# Fitting a helical minibinder to a DUF2255 family protein

The surface covered by the binder, on a DUF2255 family protein from Microbacteriaceae, was assembled from loops, a short stretch of strand and parts of helices. It combined tryptophans and other nonpolar side chains with a glutamate and several arginines. The binder, an 80-residue miniprotein, met it with two helices. Every structure and every effect on binding described here came from computation rather than experiment.

Target sequence: MTEHASVEHWTPEDLRHLDGALELEIAAPRDDCGRGRWTPIWVVVVDDDVFVRTWRRRDTGWYGRSLHAERAWIRVAGRSVDVTVAFVGDGGADAVDAAYQTKYGAMAARSMVTAEAAASTLRLSRAST

Starting binder: MPFRLSDEEKEEIYRRADEIDRELAGRRGAAWELRARIKARGSSEDADRAIDAVDEMLALLYEMTDLVDDLREFVAQVND

Computed backbone of the complex, before any changes:
């Protein structure tokens, strides 16, 4: 009954799908409050938390708009989920770096484990229903 | 001289961008499948080098996907 807009724990099923998916689709709100385009991105799971990063741009596109709105939609395993978006930055970056390297391989993850990419780290949480 | 696009011109660019997105998605899928086949062979120096090459291909394909979104954003702002 308590309305709480911040954080819900991911279910074990959600975590399995997010951990197993090579691509996550994310959509940020548009200016008209509708859902934007689905963009394929990478995703990692660390200790029941879900993290994403960007390779390039931080002020526009899926990254900029989702961070500014502090909300987004994601799609994984045929399911769409509303999420909250929290900026984390490079605090705790070693564990997130390792997760990218384990999941995607050291070469593919090189762009995601630079100092610049680590500083872009966002945490995604389930939005309240 | 300001750069301007009619609505019809914008629509054509969006259609072309959608075509490119479909092609990129197909290439990403093929690259992921190739990677999985190589990885199933187990580790070796040759397999690791092949996976490194496929991983470089994947990184470029995701970068190209981002660039297509950049184009859409620019086109959406034309005439402002």
């Amino acid at each position: 009954m308590t309305e709480h807009a911040s954080v819900e724990h991911w279910t074990p099923e959600d975590l399995r799908h997010l951990d197993g998916a090579l691509e996550l689709e994310i959509a940020a709100p548009r200016d008209d409050c509708g859902r934007g385009r689905w963009t394929p991105i990478w995703v990692v799971v660390v200790d029941d938390d879900v993290f994403v990063r960007t390779w390039r741009r931080r002020d526009t596109g899926w990254y900029g708009r989702s961070l500014h709105a502090e909300r987004a939609w994601i799609r994984v395993a045929g399911r769409s989920v509303d999420v909250t978006v929290a900026f984390v930055g490079d605090g705790g970056a070693d564990a997130v770096d390792a997760a990218y390297q384990t999941k995607y391989g050291a070469m593919a993850a090189r762009s995601m484990v630079t100092a610049e990419a680590a500083a872009s780290t966002l945490r995604l949480s389930r939005a309240s229903t | 001289m300001p750069f301007r696009l009619s609505d019809e011109e914008k629509e054509e660019i969006y259609r072309r961008a959608d075509e490119i997105d479909r092609e990129l998605a197909g290439r990403r899928g093929a690259a992921w499948e190739l990677r999985a086949r190589i990885k199933a062979r187990g580790s070796s120096e040759d397999a690791d080098r092949a996976i490194d090459a496929v991983d470089e291909m994947l990184a470029l394909l995701y970068e190209m996907t981002d660039l297509v979104d950049d184009l859409r954003e620019f086109v959406a702002q034309v005439n402002d």

In the binder's first helix, D18 and D21 formed salt bridges with target R37, R28 paired with target E23, and W32 rested against target L22 and Y104. In the second helix, Y62 lay against target E23, P40, W42 and W55, while E56, D70 and E73 paired with target arginines. Each round made one or more replacements in the best binder so far, called the reference.

## Round 1: D66T

Binder D66, in the second helix, only grazed target R56 and R57. With threonine in its place, the design was expected to bind about as well as before, and the starting binder remained the reference.

T66 made no consistent contact with the target. Elsewhere, packing was lost between binder R28 and target E23 and between binder E56 and target M107. The aspartate apparently contributed little in this setting that a small, neutral polar residue could not supply.

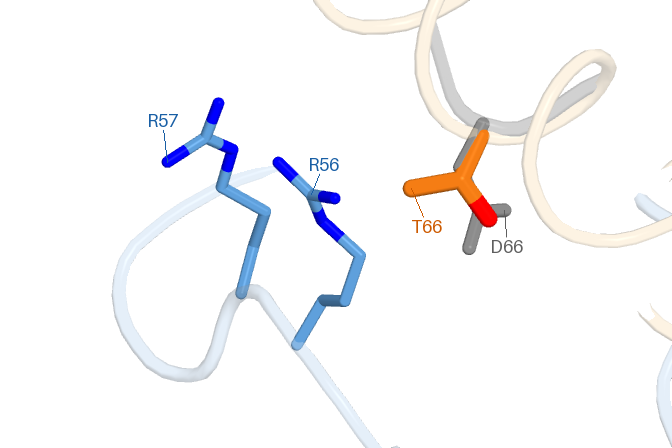
D66T beside target R56 and R57, with the old side chain in gray, the new one in orange and target residues in blue. Here and below, any dashes link polar atoms that lie close in one sampled model; the text counts only contacts that most of the models share.

## Round 2: R28Y+R72A

Binder R28 lay against target E23 and P40 and formed a salt bridge with the glutamate. R72, in the second helix, touched target R37 despite their like charges. The variant was expected to be a far weaker binder and was dropped.

It could not be placed on the target with confidence, so there were no new contacts to interpret. Loss of the charge pair with E23 was a plausible cause, although the two replacements were not separated.

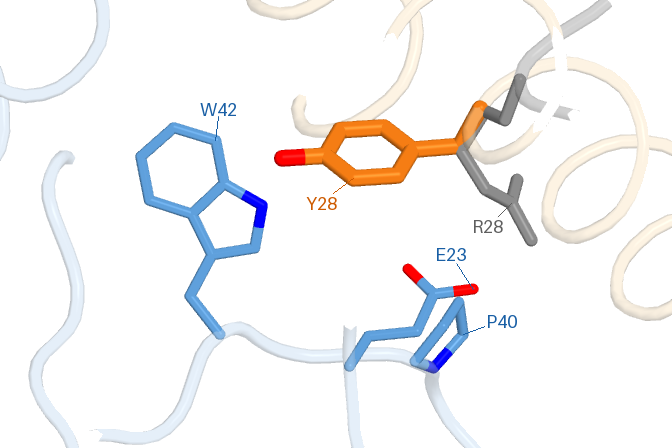
R28Y with target E23, P40 and W42.

## Round 3: E63F

The glutamate at binder position 63, in the second helix, made only marginal contact with target W55 and R56. Phenylalanine there gave what was expected to be a stronger binder, which became the reference.

The ring settled against target R56, whose long side chain and flat guanidinium group can accommodate an aromatic neighbor. That contact was not necessarily the cause, however. The gain may instead have come from removing a carboxylate that sat near the interface without a firm partner.

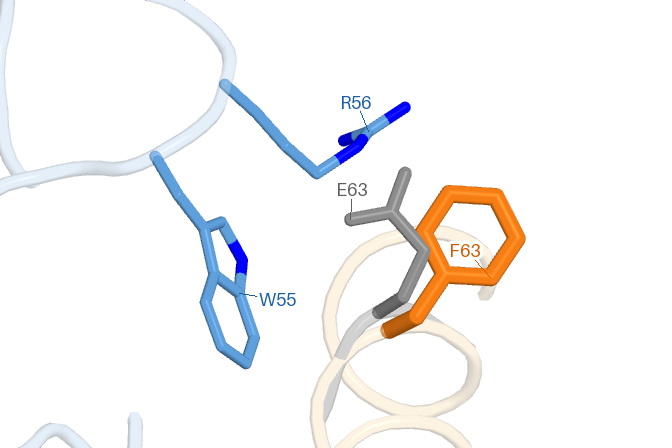
E63F with target W55 and R56.

## Round 4: R28N

This replacement put a short, neutral amide in place of binder R28, the first-helix partner of target E23. Predicted binding fell sharply, and the reference was kept.

No reliable bound arrangement emerged. Because the replacement stood alone, it singled out R28 as important. Asparagine probably lacked both the charge to pair with E23 and the reach to cover target P40.

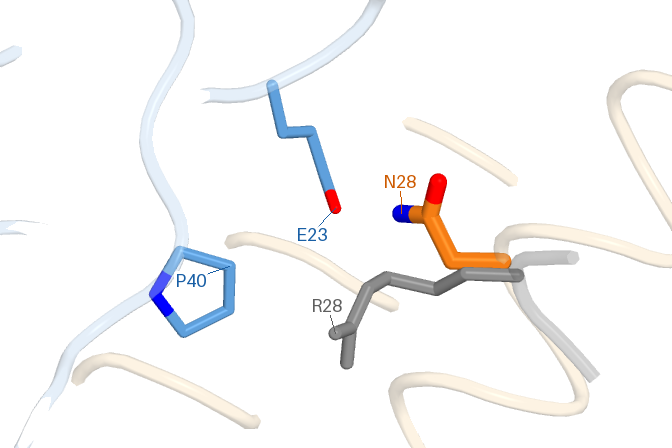
R28N with target E23 and P40.

## Round 5: W32F+D66V

Binder W32 rested on target L22 and Y104, and D66 now leaned against target R56. Replacing them with phenylalanine and valine was expected to weaken binding, so neither change was retained.

F32 touched target L22 and E23 but no longer Y104, while V66 stayed against R56. Binder R35 lost its hydrogen bond to the backbone of target Y104, and contacts with target M107 and A108 also went, although binder Y62 and F63 gained some packing. The smaller ring may have loosened the region around Y104, but the loss of the aspartate could also have contributed.

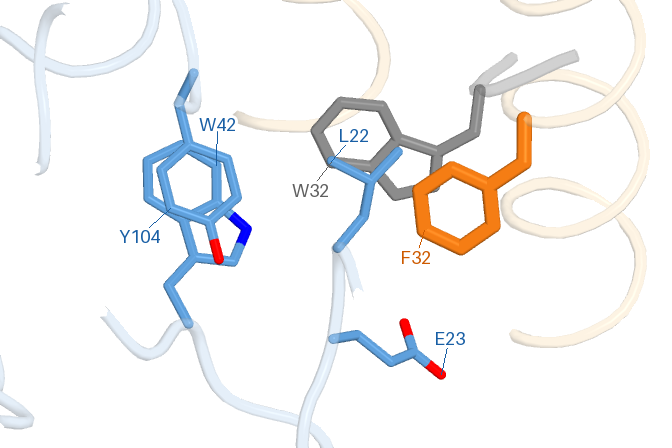
W32F with target L22, E23, W42 and Y104.

## Round 6: D66I

Binder D66, lying against target R56, was exchanged on its own for isoleucine. The result was expected to be a weaker binder and was set aside.

I66 still touched R56, so the contacts did not explain the decline. Since threonine had been tolerated in the starting design, charge alone was an incomplete explanation. A larger, wholly nonpolar side chain may have been a poor neighbor for the target's arginines.

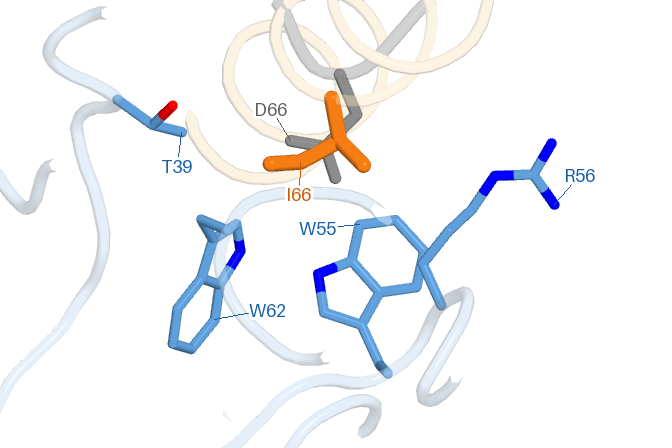
D66I with target T39, W55, R56 and W62.

## Round 7: A59F

The methyl group of binder A59, in the second helix, scarcely reached target W55. With phenylalanine there, the design was expected to be a stronger binder, and it took over as the reference.

F59 pressed against W55. Binder W32, D55 and L58 gained contact with target M107, while binder D52 lost it and D55 left target A108. The ring most likely filled space that alanine had left open, burying nonpolar surface on both partners.

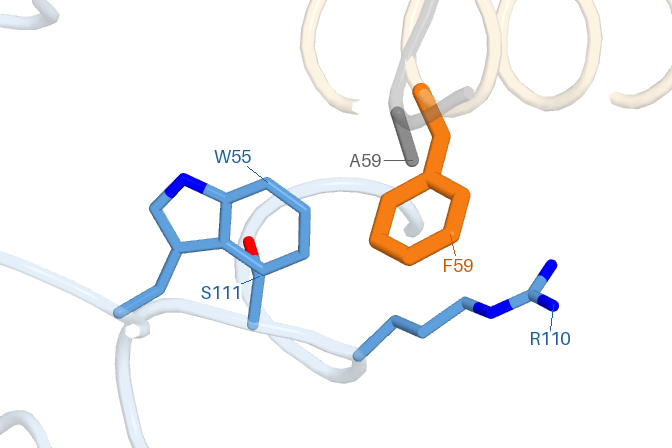
A59F with target W55, R110 and S111.

## Round 8: R28H+R35F+E73Y

Three charged binder residues gave way to rings. R28 had paired with target E23 and touched P40, R35 had only brushed target Y104, and E73 had formed a salt bridge with target R65. A much weaker binder was expected, and the reference stood.

The modelled placement was too uncertain to reveal new contacts. Losing R28 could have sufficed, given round 4, so little could be concluded about the other two replacements.

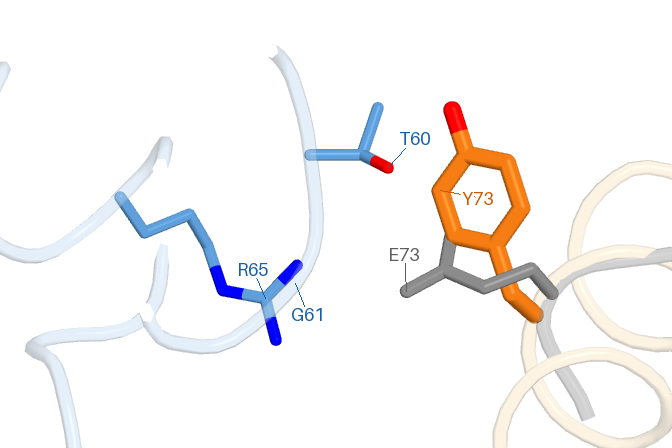
E73Y, laid onto the reference's pose, with target T60, G61 and R65.

## Round 9: L58F+R72I

In the binder's second helix, L58 touched target M107, and R72 still sat beside the like-charged target R37. The two replacements left expected binding essentially unchanged and were not carried forward.

F58 reached target L22 as well as M107, and I72 kept contact with R37 without the positive charge. Binder F59 gained contact with M107, but binder W32, Y62 and F63 lost packing against target M107, E23 and R56, respectively. Gains and losses may have cancelled.

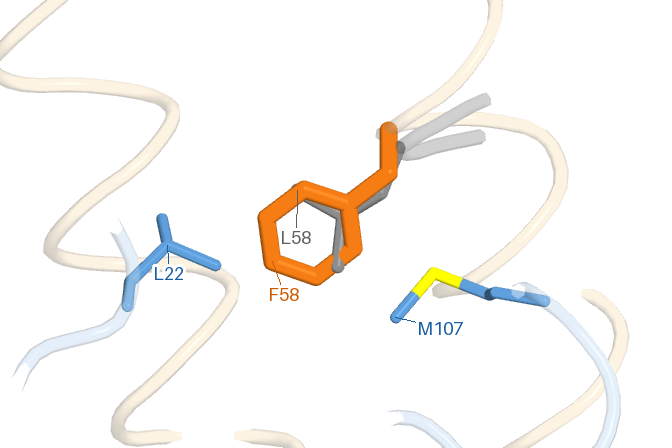
L58F with target L22 and M107.

## Round 10: D55S+D69N+R72Y

All three positions lay in the binder's second helix. D55 touched target M107, D69 was just within reach of target R37 and T39, and R72 lay against R37. This combination was expected to be a stronger binder and became the reference.

S55 rested on target A108, N69 hydrogen-bonded to R37 and T39, and Y72 lay along R37. Elsewhere, binder W32 gained a hydrogen bond to target E23, and binder F59 and Y62 gained packing against target W42 and P40, respectively.

An amide can both donate and accept hydrogen bonds, and tyrosine can cover an arginine without repelling it. A better fit around R37 was therefore a reasonable explanation, but no single replacement could be credited.

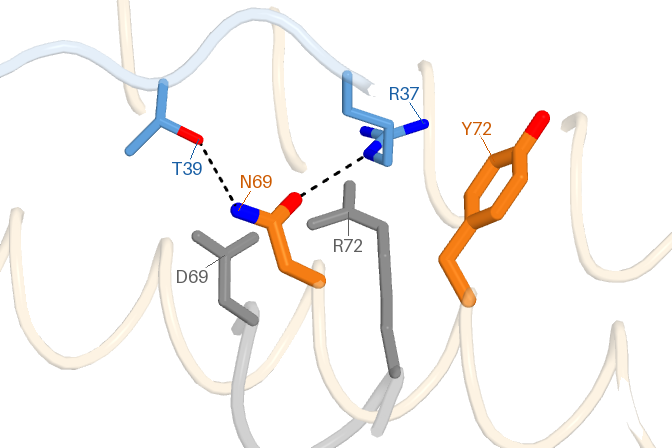
D69N and R72Y with target R37 and T39.

## Round 11: F63G

Binder F63 by now lay against both target W55 and R56, and glycine removed its side chain altogether. The variant was expected to be neither stronger nor weaker to any clear degree, so the reference kept F63.

G63 made only glancing contact with those residues. The ring thus appeared dispensable here, suggesting that round 3 owed more to removing glutamate than to adding phenylalanine.

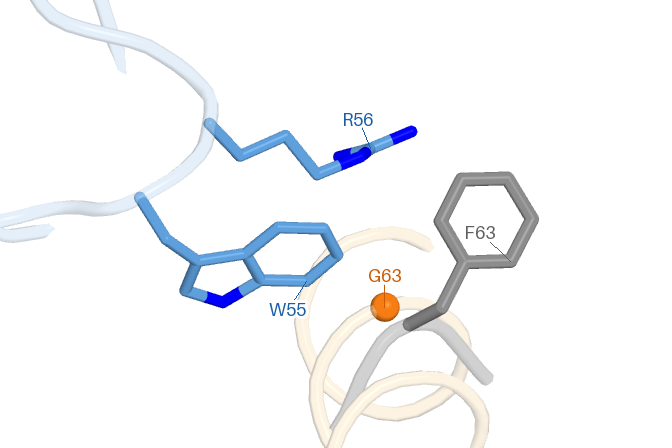
F63G with target W55 and R56.

## Round 12: S43P+D52E+F63G

Binder S43 sat in a loop and had no lasting contact with the target. D52, in the second helix, touched target M107 and paired with R110, while F63 covered target W55 and R56. Predicted binding again stayed about level, and the reference was unchanged.

P43 did not engage the target, E52 kept the aspartate's contacts, and G63 hardly reached the surface. Binder E56 lost its salt bridge to target R110, perhaps at little cost because E52 still paired with that arginine.

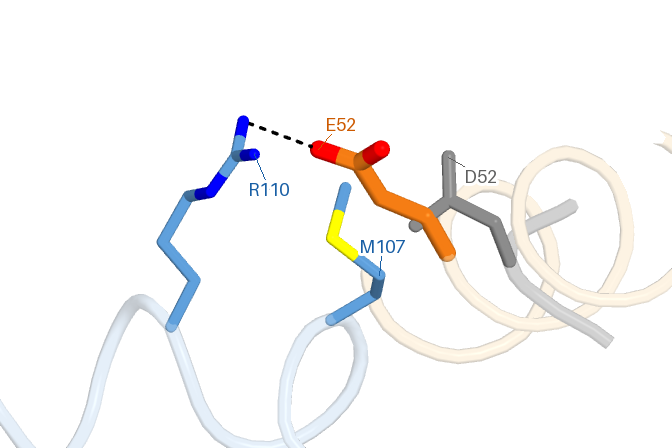
D52E with target M107 and R110.

## Round 13: W32F+F59P

Binder W32 contacted target L22, E23, W42 and Y104 and hydrogen-bonded to E23. F59 fitted against target W42, W55, S111 and M112. The doubly replaced design was expected to be a weaker binder and was discarded.

F32 retained only L22 and Y104, and P59 just skimmed target W55, A108 and S111. Binder Y62 gained contact with W55 as F63 lost it. Phenylalanine lacks tryptophan's hydrogen-bond donor, while proline offers little surface and can distort a helix, so either replacement could have been responsible.

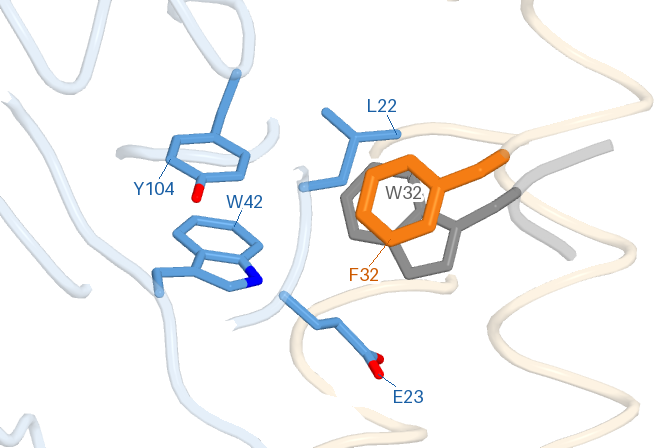
W32F with target L22, E23, W42 and Y104.

## Round 14: D21S+T65V

Binder D21, in the first helix, formed a salt bridge with target R37, and T65, in the second, rested on target P40. Together the replacements were expected to give a stronger binder, and both entered the reference.

S21 hydrogen-bonded to R37, V65 stayed on P40, and binder R28 regained packing against target E23. Valine resembles threonine in shape but has a methyl in place of the hydroxyl, which probably suited the nonpolar proline ring. Serine may have sufficed because binder D18 still balanced the charge of R37. The two contributions were not isolated.

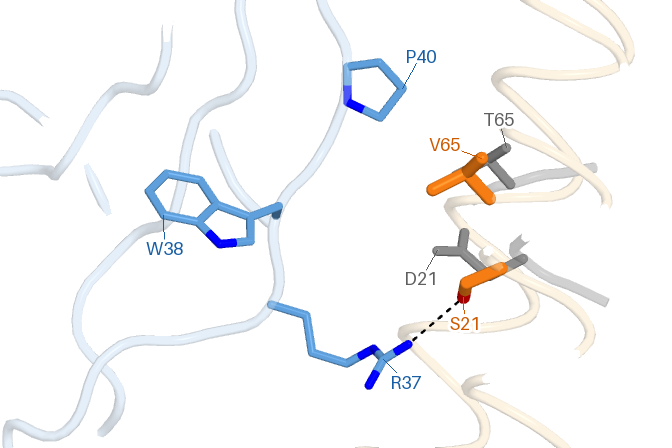
T65V and D21S with target R37, W38 and P40.

## Round 15: L67D

Binder L67, in the second helix, had no consistent contact with the target. Aspartate there was expected to make a weaker binder, so leucine stayed.

D67 did form salt bridges with target R56 and R57. However, binder D66 lost its own bridge to R56, and binder W32 and F59 lost packing against target E23 and M112, respectively. The added carboxylate may have competed with its neighbor, and aspartate also supports a helix less well than leucine.

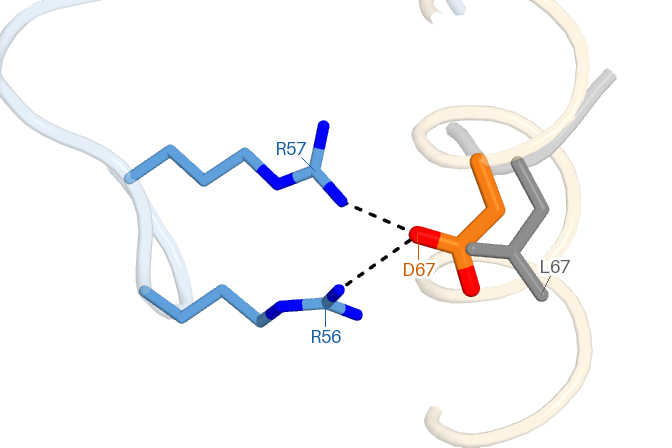
L67D with target R56 and R57.

## Round 16: E56D

Binder E56, in the second helix, formed a salt bridge with target R110. Aspartate kept the charge on a side chain one methylene shorter. The variant was expected to be a far weaker binder and was not adopted.

D56 still paired with R110, but the binder shifted on the target. Binder S21 lost its hydrogen bond to target R37, while target E23 lost its packing with binder R28 and its hydrogen bond with binder W32. Holding the bridge with a shorter side chain may have pulled the first helix out of position.

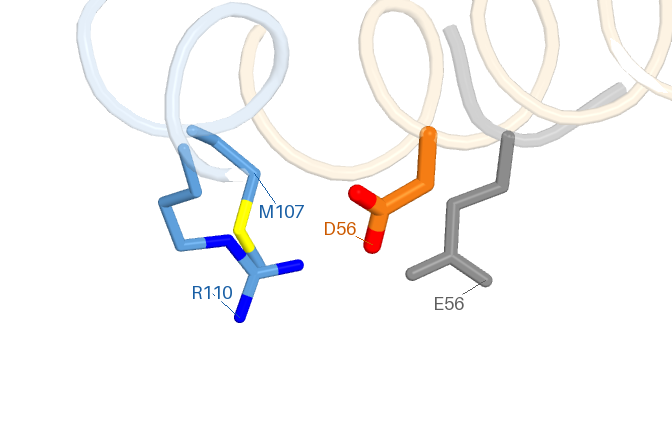
E56D with target M107 and R110.

## The resulting design

The best design was the reference from round 14, which carried D21S+D55S+A59F+E63F+T65V+D69N+R72Y. It was expected to be a far stronger binder than the starting design, and its interface was modelled with confidence.

Final binder: MPFRLSDEEKEEIYRRADEISRELAGRRGAAWELRARIKARGSSEDADRAIDAVSEMLFLLYFMVDLVNDLYEFVAQVND

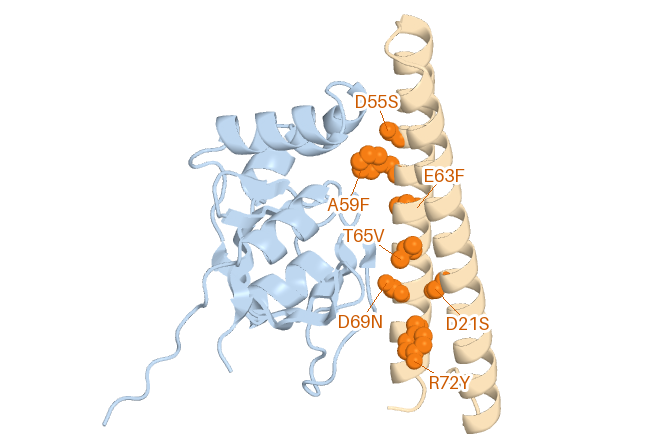
The whole final complex, with the target in pale blue, the binder in pale orange and side chains that differ from the start as orange spheres.

## What this target wants from a binder

The predictions favored arginine at binder position 28, paired with target E23 and lying on P40. Every variant without it was expected to bind far more weakly. They also favored large aromatic residues: binder W32 against target L22, E23, W42 and Y104, and binder F59 against target W42, W55, S111 and M112. Binder Y62 hydrogen-bonded to target E23 and W42, though it was never varied.

Around target R37, the favored arrangement combined an acid at binder position 18, neutral hydrogen-bonding residues at 21 and 69, and tyrosine at 72. Binder V65 met target P40, and binder S55 met target A108. The replacements among these were supported only in combination. Acids at binder positions 56, 66, 70 and 73 paired with target R110, R56, R57 and R65, respectively, with the reach of glutamate preferred at 56. Binder position 63 accepted either phenylalanine or glycine.

The predictions argued against replacing binder R28, shortening E56, putting a branched hydrocarbon at 66 or adding an acid at 67. They also disfavored shrinking W32 or putting proline at 59, although neither change was tested alone.